# A nanobody against a Streptomycetaceae helix-turn-helix protein

The nanobody covers a helical patch and neighboring loops on a helix-turn-helix domain-containing protein from Streptomycetaceae. The helical part presents a tryptophan among charged side chains, while the loops carry a lysine and two arginines.

Target sequence: MKAARQATVDEVLSSAEVCKQYPLFRNPQALAELRWRGTGPDYIKTHPGRSGRVYYRRSAIERWLDERTVSGGAAA

Starting nanobody: QLQLVESGGGLVQAGGSMRLSCAASGSIIDYIMGWHRQAPGKQRELVAAIAGDRTKYDDSVKGRFTISRDNTKNTVYLQMNSLKVEDTAVYYCARFDPETDDYDYWGQGTQVTVSS

Predicted starting complex, target first:
């Protein structure tokens, strides 16, 4: 398990900002597909419908990655 | 403003096939696009959606319907095979905004009628 601690501010990122900082998410469409499937990081919807926007806390992205981290990394 | 125009609907016998087209007036390459349908007296429901090279289908149409897109033509297609009377509905094309998780543009719809 990664023993990482978040920075003192838990950033709130748009889908575009997430993709820039975490290139494994190719584009905002990729994040939206994960939300459809119910298999993506936890997210914030500021209001229902078109008046709301989707954001992610950095900690939610990192937790999602931690859950998918497989032991047995670098071998000799 | 983006405009979406559906075409290809009409009358078809049960067991038949039909292909719907949705022509967009602007680029749709970075958007999830969806086909929805609304039967009389029922709520509009998502039938199929496409995001890049990934697709999603309602269980009622899996194995019978195929969504695809041609980005050079800004067009989304719905191939409908093994049509059933219960597939009768107005079919709508819509663009999904990944920043709001909602559809922000809709076409006017095309009628599909499946006769027994």
């Amino acid at each position: 398990m990664k023993a990482a601690r978040q920075a003192t501010v838990d950033e709130v990122l748009s889908s575009a900002e997430v993709c820039k900082q975490y290139p494994l998410f190719r584009n905002p469409q990729a994040l939206a597909e994960l939300r459809w499937r119910g298999t993506g990081p936890d997210y914030i919807k500021t209001h229902p419908g078109r008046s709301g926007r989707v954001y992610y806390r950095r900690s939610a992205i990192e937790r999602w990655l931690d859950e998918r981290t497989v032991s047995g990394g670098a071998a000799a | 403003q983006l405009q979406l125009v559906e075409s290809g609907g009409g009358l078809v016998q049960a067991g038949g096939s039909m292909r719907l087209s949705c022509a967009a007036s602007g680029s749709i390459i970075d958007y999830i696009m969806g086909w929805h349908r609304q039967a009389p007296g029922k709520q509009r429901e998502l039938v199929a959606a496409i995001a890049g090279d990934r697709t999603k289908y309602d269980d009622s149409v899996k194995g019978r319907f195929t969504i695809s897109r041609d980005n050079t033509k800004n067009t989304v297609y719905l191939q409908m095979n093994s049509l059933k009377v219960e597939d009768t509905a107005v079919y709508y094309c819509a663009r999904f905004d990944p920043e709001t998780d909602d559809y922000d543009y809709w076409g006017q719809g095309t009628q599909v009628t499946v006769s027994s």

At the start, the binder's CDR1 and CDR2 gather around target W36, and CDR3 reaches target R35 and the stretch from K45 to V54. Numbering runs sequentially along each chain, with no antibody scheme applied. Every structure and effect on binding described here is computed, not measured. Each variant is made from the template, meaning the best design so far.

## 1. R54→N/T100→L

In CDR2, R54 forms a salt bridge with target E33 but lies near the like charge of target R37. In CDR3, T100 rests against target R50 and G52 and makes a backbone hydrogen bond to K45. Together, the substitutions are predicted to impair binding.

N54 touches target W36 and hydrogen-bonds to R37, while L100 keeps only the backbone bond. Binder D101 gains links to target K45, but binder D102 loses its hydrogen bond to target R50. A looser fit against that loop may be the cost, though neither substitution is isolated.

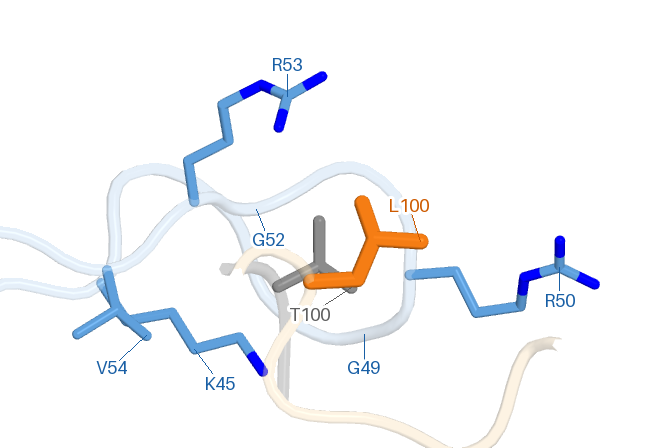
The T100→L site, with the old side chain in gray, the new one in orange and target residues including K45, R50 and G52 in blue. Here and below, any dashes link polar atoms that lie close in one sampled model; a bond that most other predictions lack is treated as absent in the text.

## 2. I50→L/K56→W

Both positions are in CDR2, where I50 has no stable contact with the target and K56 lies against target W36. The variant comes out behind in the prediction.

L50 also lacks a stable contact, and W56 still meets target W36. Binder I32 shifts from target A32 to Q29, so the bulky indole may disturb the fit along the helix, although L50 could also contribute.

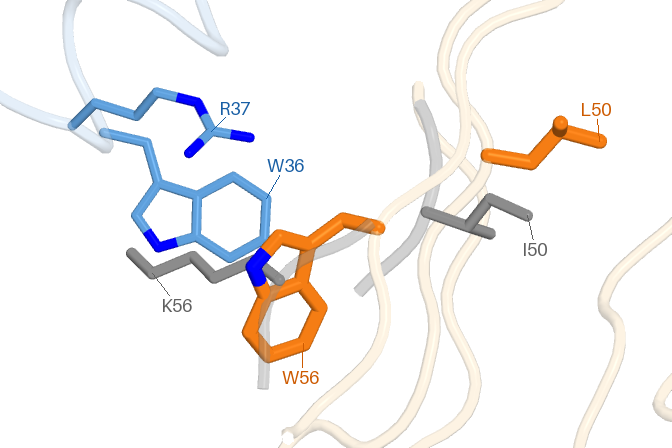
K56→W and I50→L, shown with target W36 and R37.

## 3. I32→V

I32, in CDR1, nestles against target A32 and W36. With valine there, predicted affinity is lower.

The model cannot place this binder reliably, so there are no new contacts to interpret. Valine is one carbon smaller and plausibly fills the space beside the tryptophan less well.

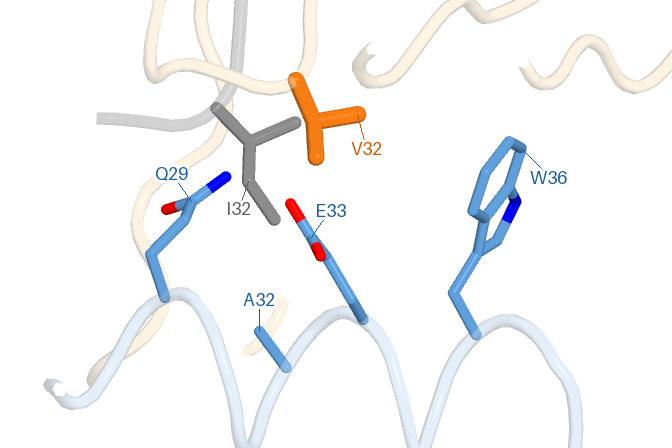
I32→V beside target Q29, A32, E33 and W36.

## 4. I28→M

I28 is a CDR1 residue with no persistent target contact. Methionine leaves predicted binding essentially unchanged, and the starting design remains the template.

M28 does not engage the target either, which probably explains why exchanging these hydrophobic side chains matters so little.

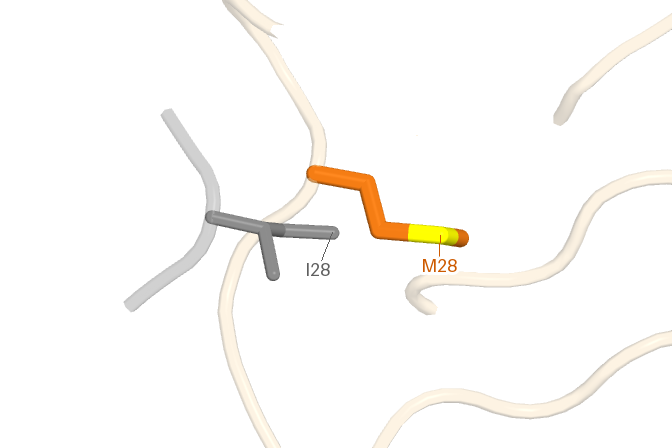
I28→M, with no target residue near enough to be drawn.

## 5. R54→G/D102→E

R54 pairs with target E33 while sitting close to target R37. D102, in CDR3, lies against target G49 and R50 and hydrogen-bonds to the R50 backbone. The combination is computed to be favorable and becomes the template.

E102 keeps the packing and trades the hydrogen bond for a salt bridge with target K45, presumably through its longer reach. G54 hardly contacts target E33 or R37, so an attraction and a repulsion both disappear, while binder D53 now sits near the like-charged E33. The gain could come from the new salt bridge, the removal of the arginine, or both.

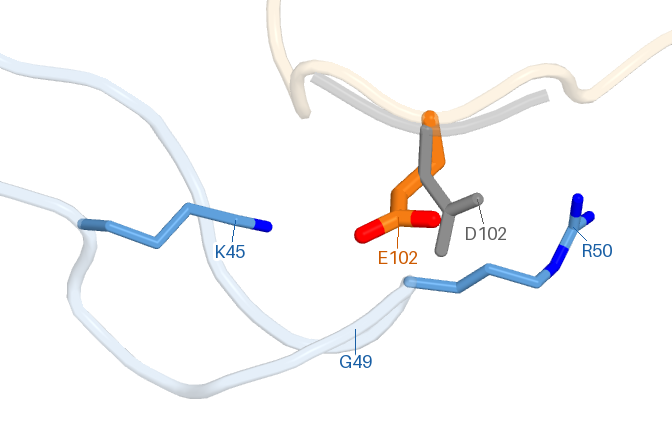
D102→E with target K45, G49 and R50.

## 6. D101→Y

D101, in CDR3, fits against target R35 and V54 and forms a salt bridge with that arginine. Tyrosine is predicted to impair binding severely.

No dependable binding geometry emerges. The likely explanation is that a large neutral ring both removes the charge partner of target R35 and crowds a site suited to a short carboxylate.

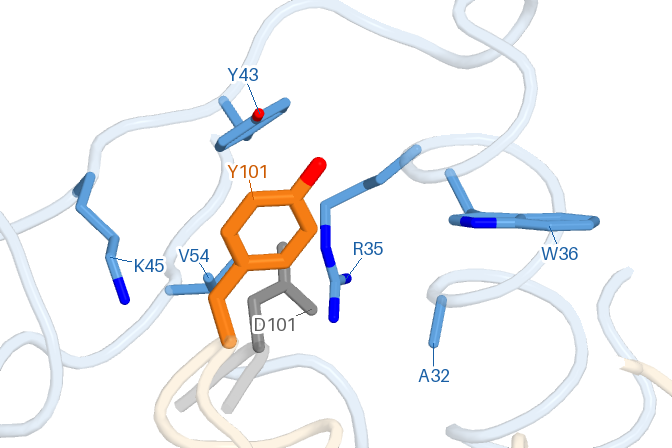
D101→Y among target residues including R35, Y43, K45 and V54.

## 7. K56→V

In the current template, K56 lies along target W36 and also hydrogen-bonds to its backbone. The valine variant falls behind in the prediction.

V56 still touches the tryptophan, but its side chain cannot donate a hydrogen bond. New contacts from binder D30 and I32 to target Q29 do not compensate. Lysine seems to suit this spot because it offers both an aliphatic stem and a polar tip.

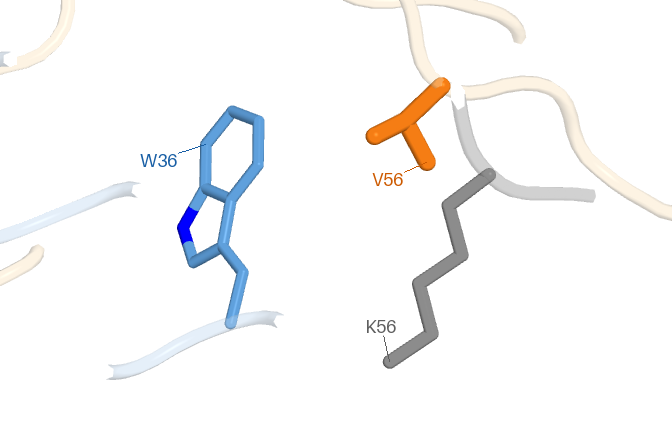
K56→V next to target W36.

## 8. G52→N/D101→Y

G52, in CDR2, only grazes target E33, whereas D101 contacts target R35 and V54. Predicted affinity is far lower with the two substitutions.

Again the binder's placement is too uncertain to read. Tyrosine at 101 causes a large drop by itself, so it is the probable cause here, and the effect of N52 stays unknown.

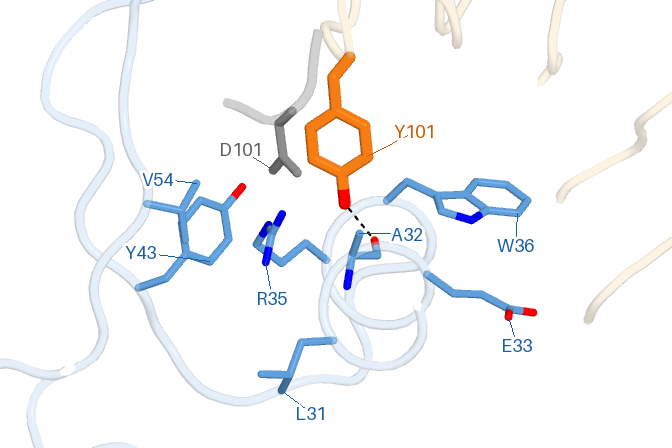
D101→Y with surrounding target residues including A32, R35, W36 and V54.

## 9. D30→G/E99→D

D30, in CDR1, hydrogen-bonds to target N27. E99, in CDR3, leans on target R53, forms a salt bridge with it and bonds backbone to backbone with target V54. This variant comes out ahead in the prediction, and both substitutions are carried forward.

D99 preserves all of those interactions with a shorter side chain. G30 gives up the hydrogen bond and merely brushes target Q29, and binder A49 loses its packing against target W36. The contacts do not explain the gain, and neither substitution can take sole credit.

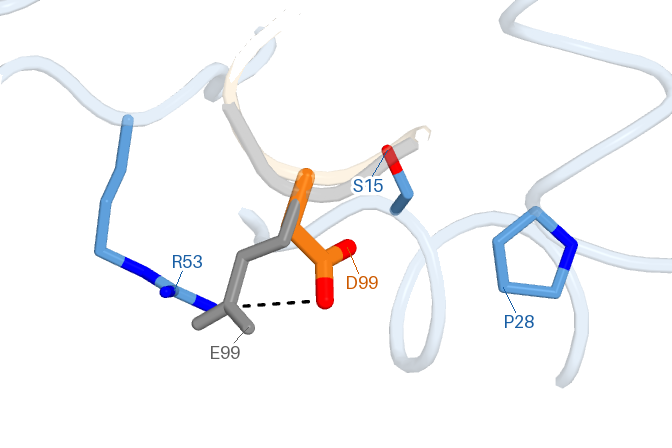
E99→D with target S15, P28 and R53.

## 10. I32→L/K56→Y

I32 and K56 both contact target W36, and the lysine also bonds to its backbone. The pair of substitutions is computed to be strongly unfavorable.

Both new side chains still touch the tryptophan, and binder L32 and F96 gain backbone hydrogen bonds to target Q29. However, the lysine's bond disappears, as do the links from binder Y31, A51 and D53 to target Q29, W36 and R37, respectively. The altered shapes appear to unsettle the surrounding network.

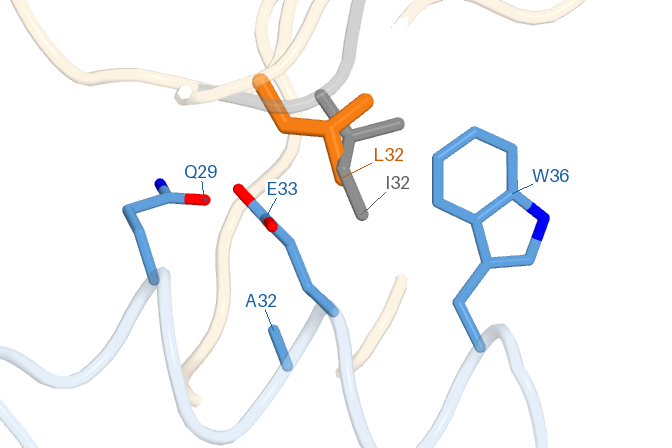
I32→L facing target Q29, A32, E33 and W36.

## 11. A49→E

A49, in CDR2, now makes only glancing contact with target W36. Glutamate is predicted to improve binding, and this variant becomes the template.

E49 both lies against the tryptophan and hydrogen-bonds to it. Binder I32 regains target A32, and binder A51 gains a backbone bond to target R37, while binder A51 and G52 lose contacts with target E33. Glutamate probably helps by spanning a gap that alanine leaves, with methylenes for packing and a carboxylate to accept a hydrogen bond.

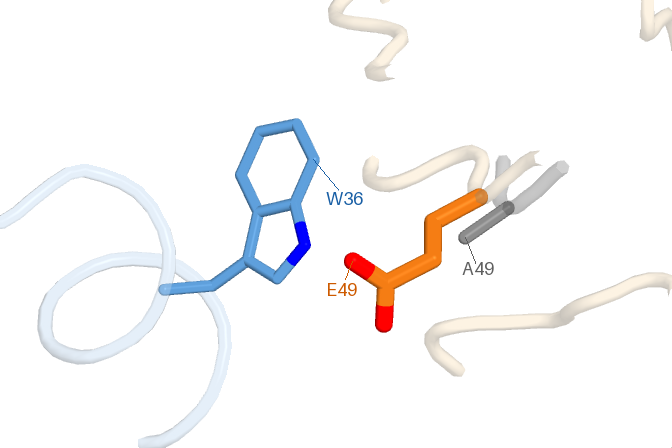
A49→E alongside target W36.

## 12. G30→Q/G54→D

Both glycines are at the edge of contact, G30 near target Q29 and G54 near target W36 and R37. The prediction is about level with the template, which is retained.

Q30 now rests on target Q29, and D54 meets target W36 and forms a salt bridge with R37. Binder I32 picks up target E33, but binder Y103 loses its backbone bond to target R50. That loss, or the cost of desolvating polar groups, may offset the additions.

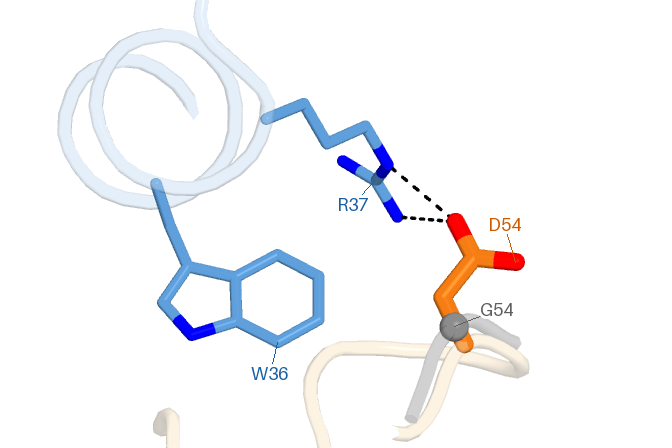
G54→D near target W36 and R37.

## 13. G52→H

G52 skims target E33 and R37. With histidine, predicted affinity is about the same, and the substitution is not kept.

H52 and binder D53 make backbone hydrogen bonds to target E33, and binder A51 settles against it. In exchange, D53 approaches that like charge, binder I32 leaves target A32, and A51 loses its bond to target R37. The changes seem to cancel.

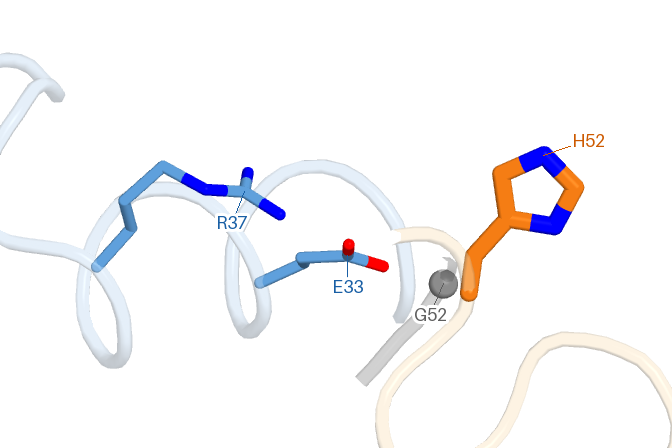
G52→H with target E33 and R37.

## 14. E49→A/A51→I

E49 and A51 both sit against target W36, with E49 hydrogen-bonded to it and A51 making a backbone bond to target R37. The variant comes out far behind in the prediction.

A49 and I51 still touch the tryptophan, but both hydrogen bonds are gone. Reversing the favorable glutamate substitution probably accounts for part of the drop, and the branched isoleucine may also hold the backbone away from target R37.

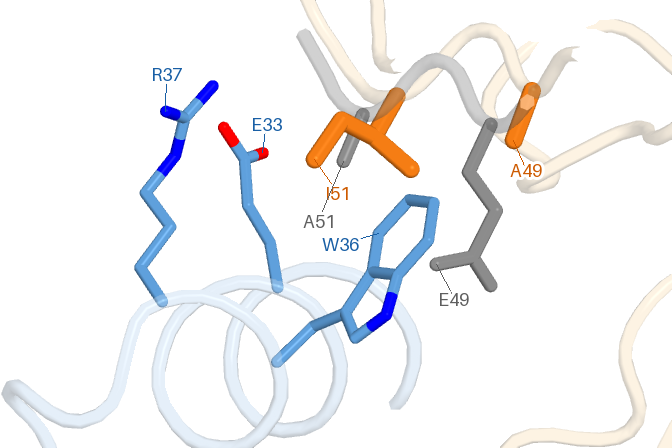
A51→I and E49→A, shown with target E33, W36 and R37.

## 15. I32→V/D101→S

I32 contacts target A32 and W36, while D101 pairs with target R35 and touches V54. These substitutions are predicted to impair binding greatly.

The binder shifts on the target. V32 keeps only target W36, and S101 offers target R35 a hydrogen bond in place of the salt bridge and packing. Given the earlier single substitutions at these positions, both probably contribute.

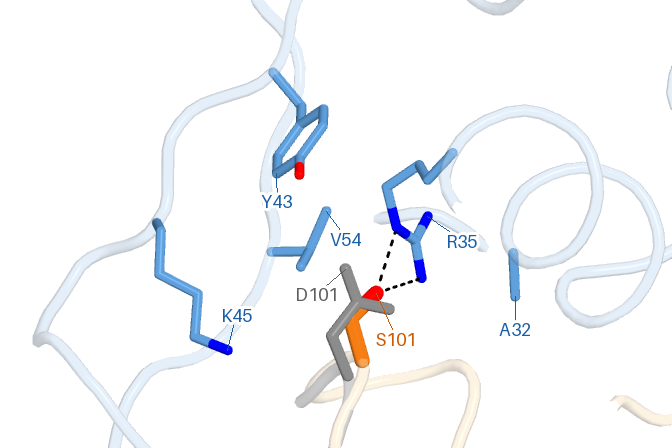
D101→S amid target residues including R35, Y43 and V54.

## 16. Y31→P/G54→A

Y31, in CDR1, lies against target Q29 and hydrogen-bonds to it, while G54 scarcely reaches target W36 and R37. The combination is computed to be unfavorable, so the template stands.

P31 nearly loses touch with target Q29. A54 gains packing against target W36, but the backbone bonds from binder A51 to target R37 and from binder Y103 to target R50 vanish. Losing the tyrosine and constraining CDR1 with proline is a plausible cause, though alanine may share the responsibility.

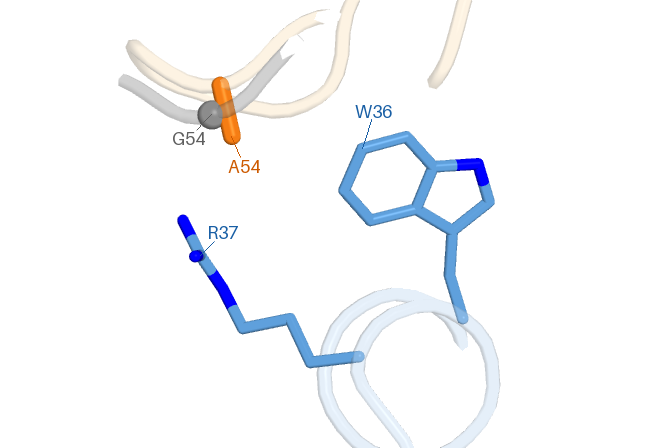
G54→A beside target W36 and R37.

## What the target wants from a binder

The best design is variant 11, which carries D30→G/A49→E/R54→G/E99→D/D102→E. Its predicted binding is far better than that of the starting nanobody, and its interface is modelled with confidence.

Final nanobody: QLQLVESGGGLVQAGGSMRLSCAASGSIIGYIMGWHRQAPGKQRELVAEIAGDGTKYDDSVKGRFTISRDNTKNTVYLQMNSLKVEDTAVYYCARFDPDTDEYDYWGQGTQVTVSS

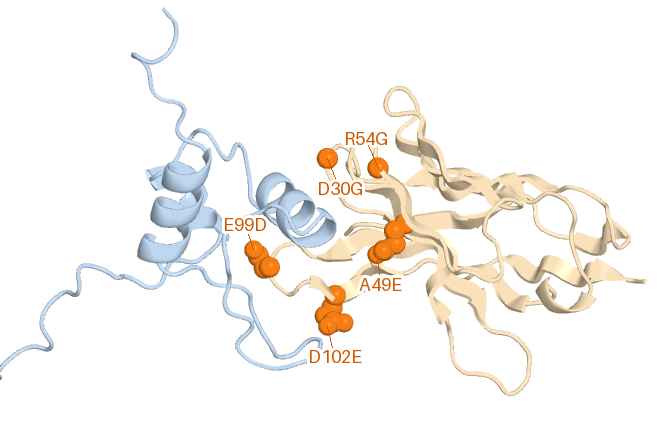
The final complex, with the target in pale blue, the binder in pale orange and the side chains that differ from the start as orange spheres.

Around target W36, the predictions favor close packing supported by hydrogen bonds. The binder supplies this with isoleucine at 32, glutamate at 49, a small alanine at 51 and lysine at 56, while its Y31 holds target Q29 nearby.

Against the target's basic residues, they favor an acidic CDR3. Binder D99 pairs with target R53, D101 with R35, E102 with K45 and D104 with R50. Backbone hydrogen bonds from binder P98, D99, T100 and Y103 brace that arrangement.

The predictions argue most strongly against replacing binder D101 with a neutral residue. They also disfavor reshaping I32 or exchanging E49 or K56 for side chains that touch the tryptophan without bonding to it. Binder positions 28, 30, 52 and 54 tolerate some change, but extra contacts at the last three bring no predicted gain over glycine.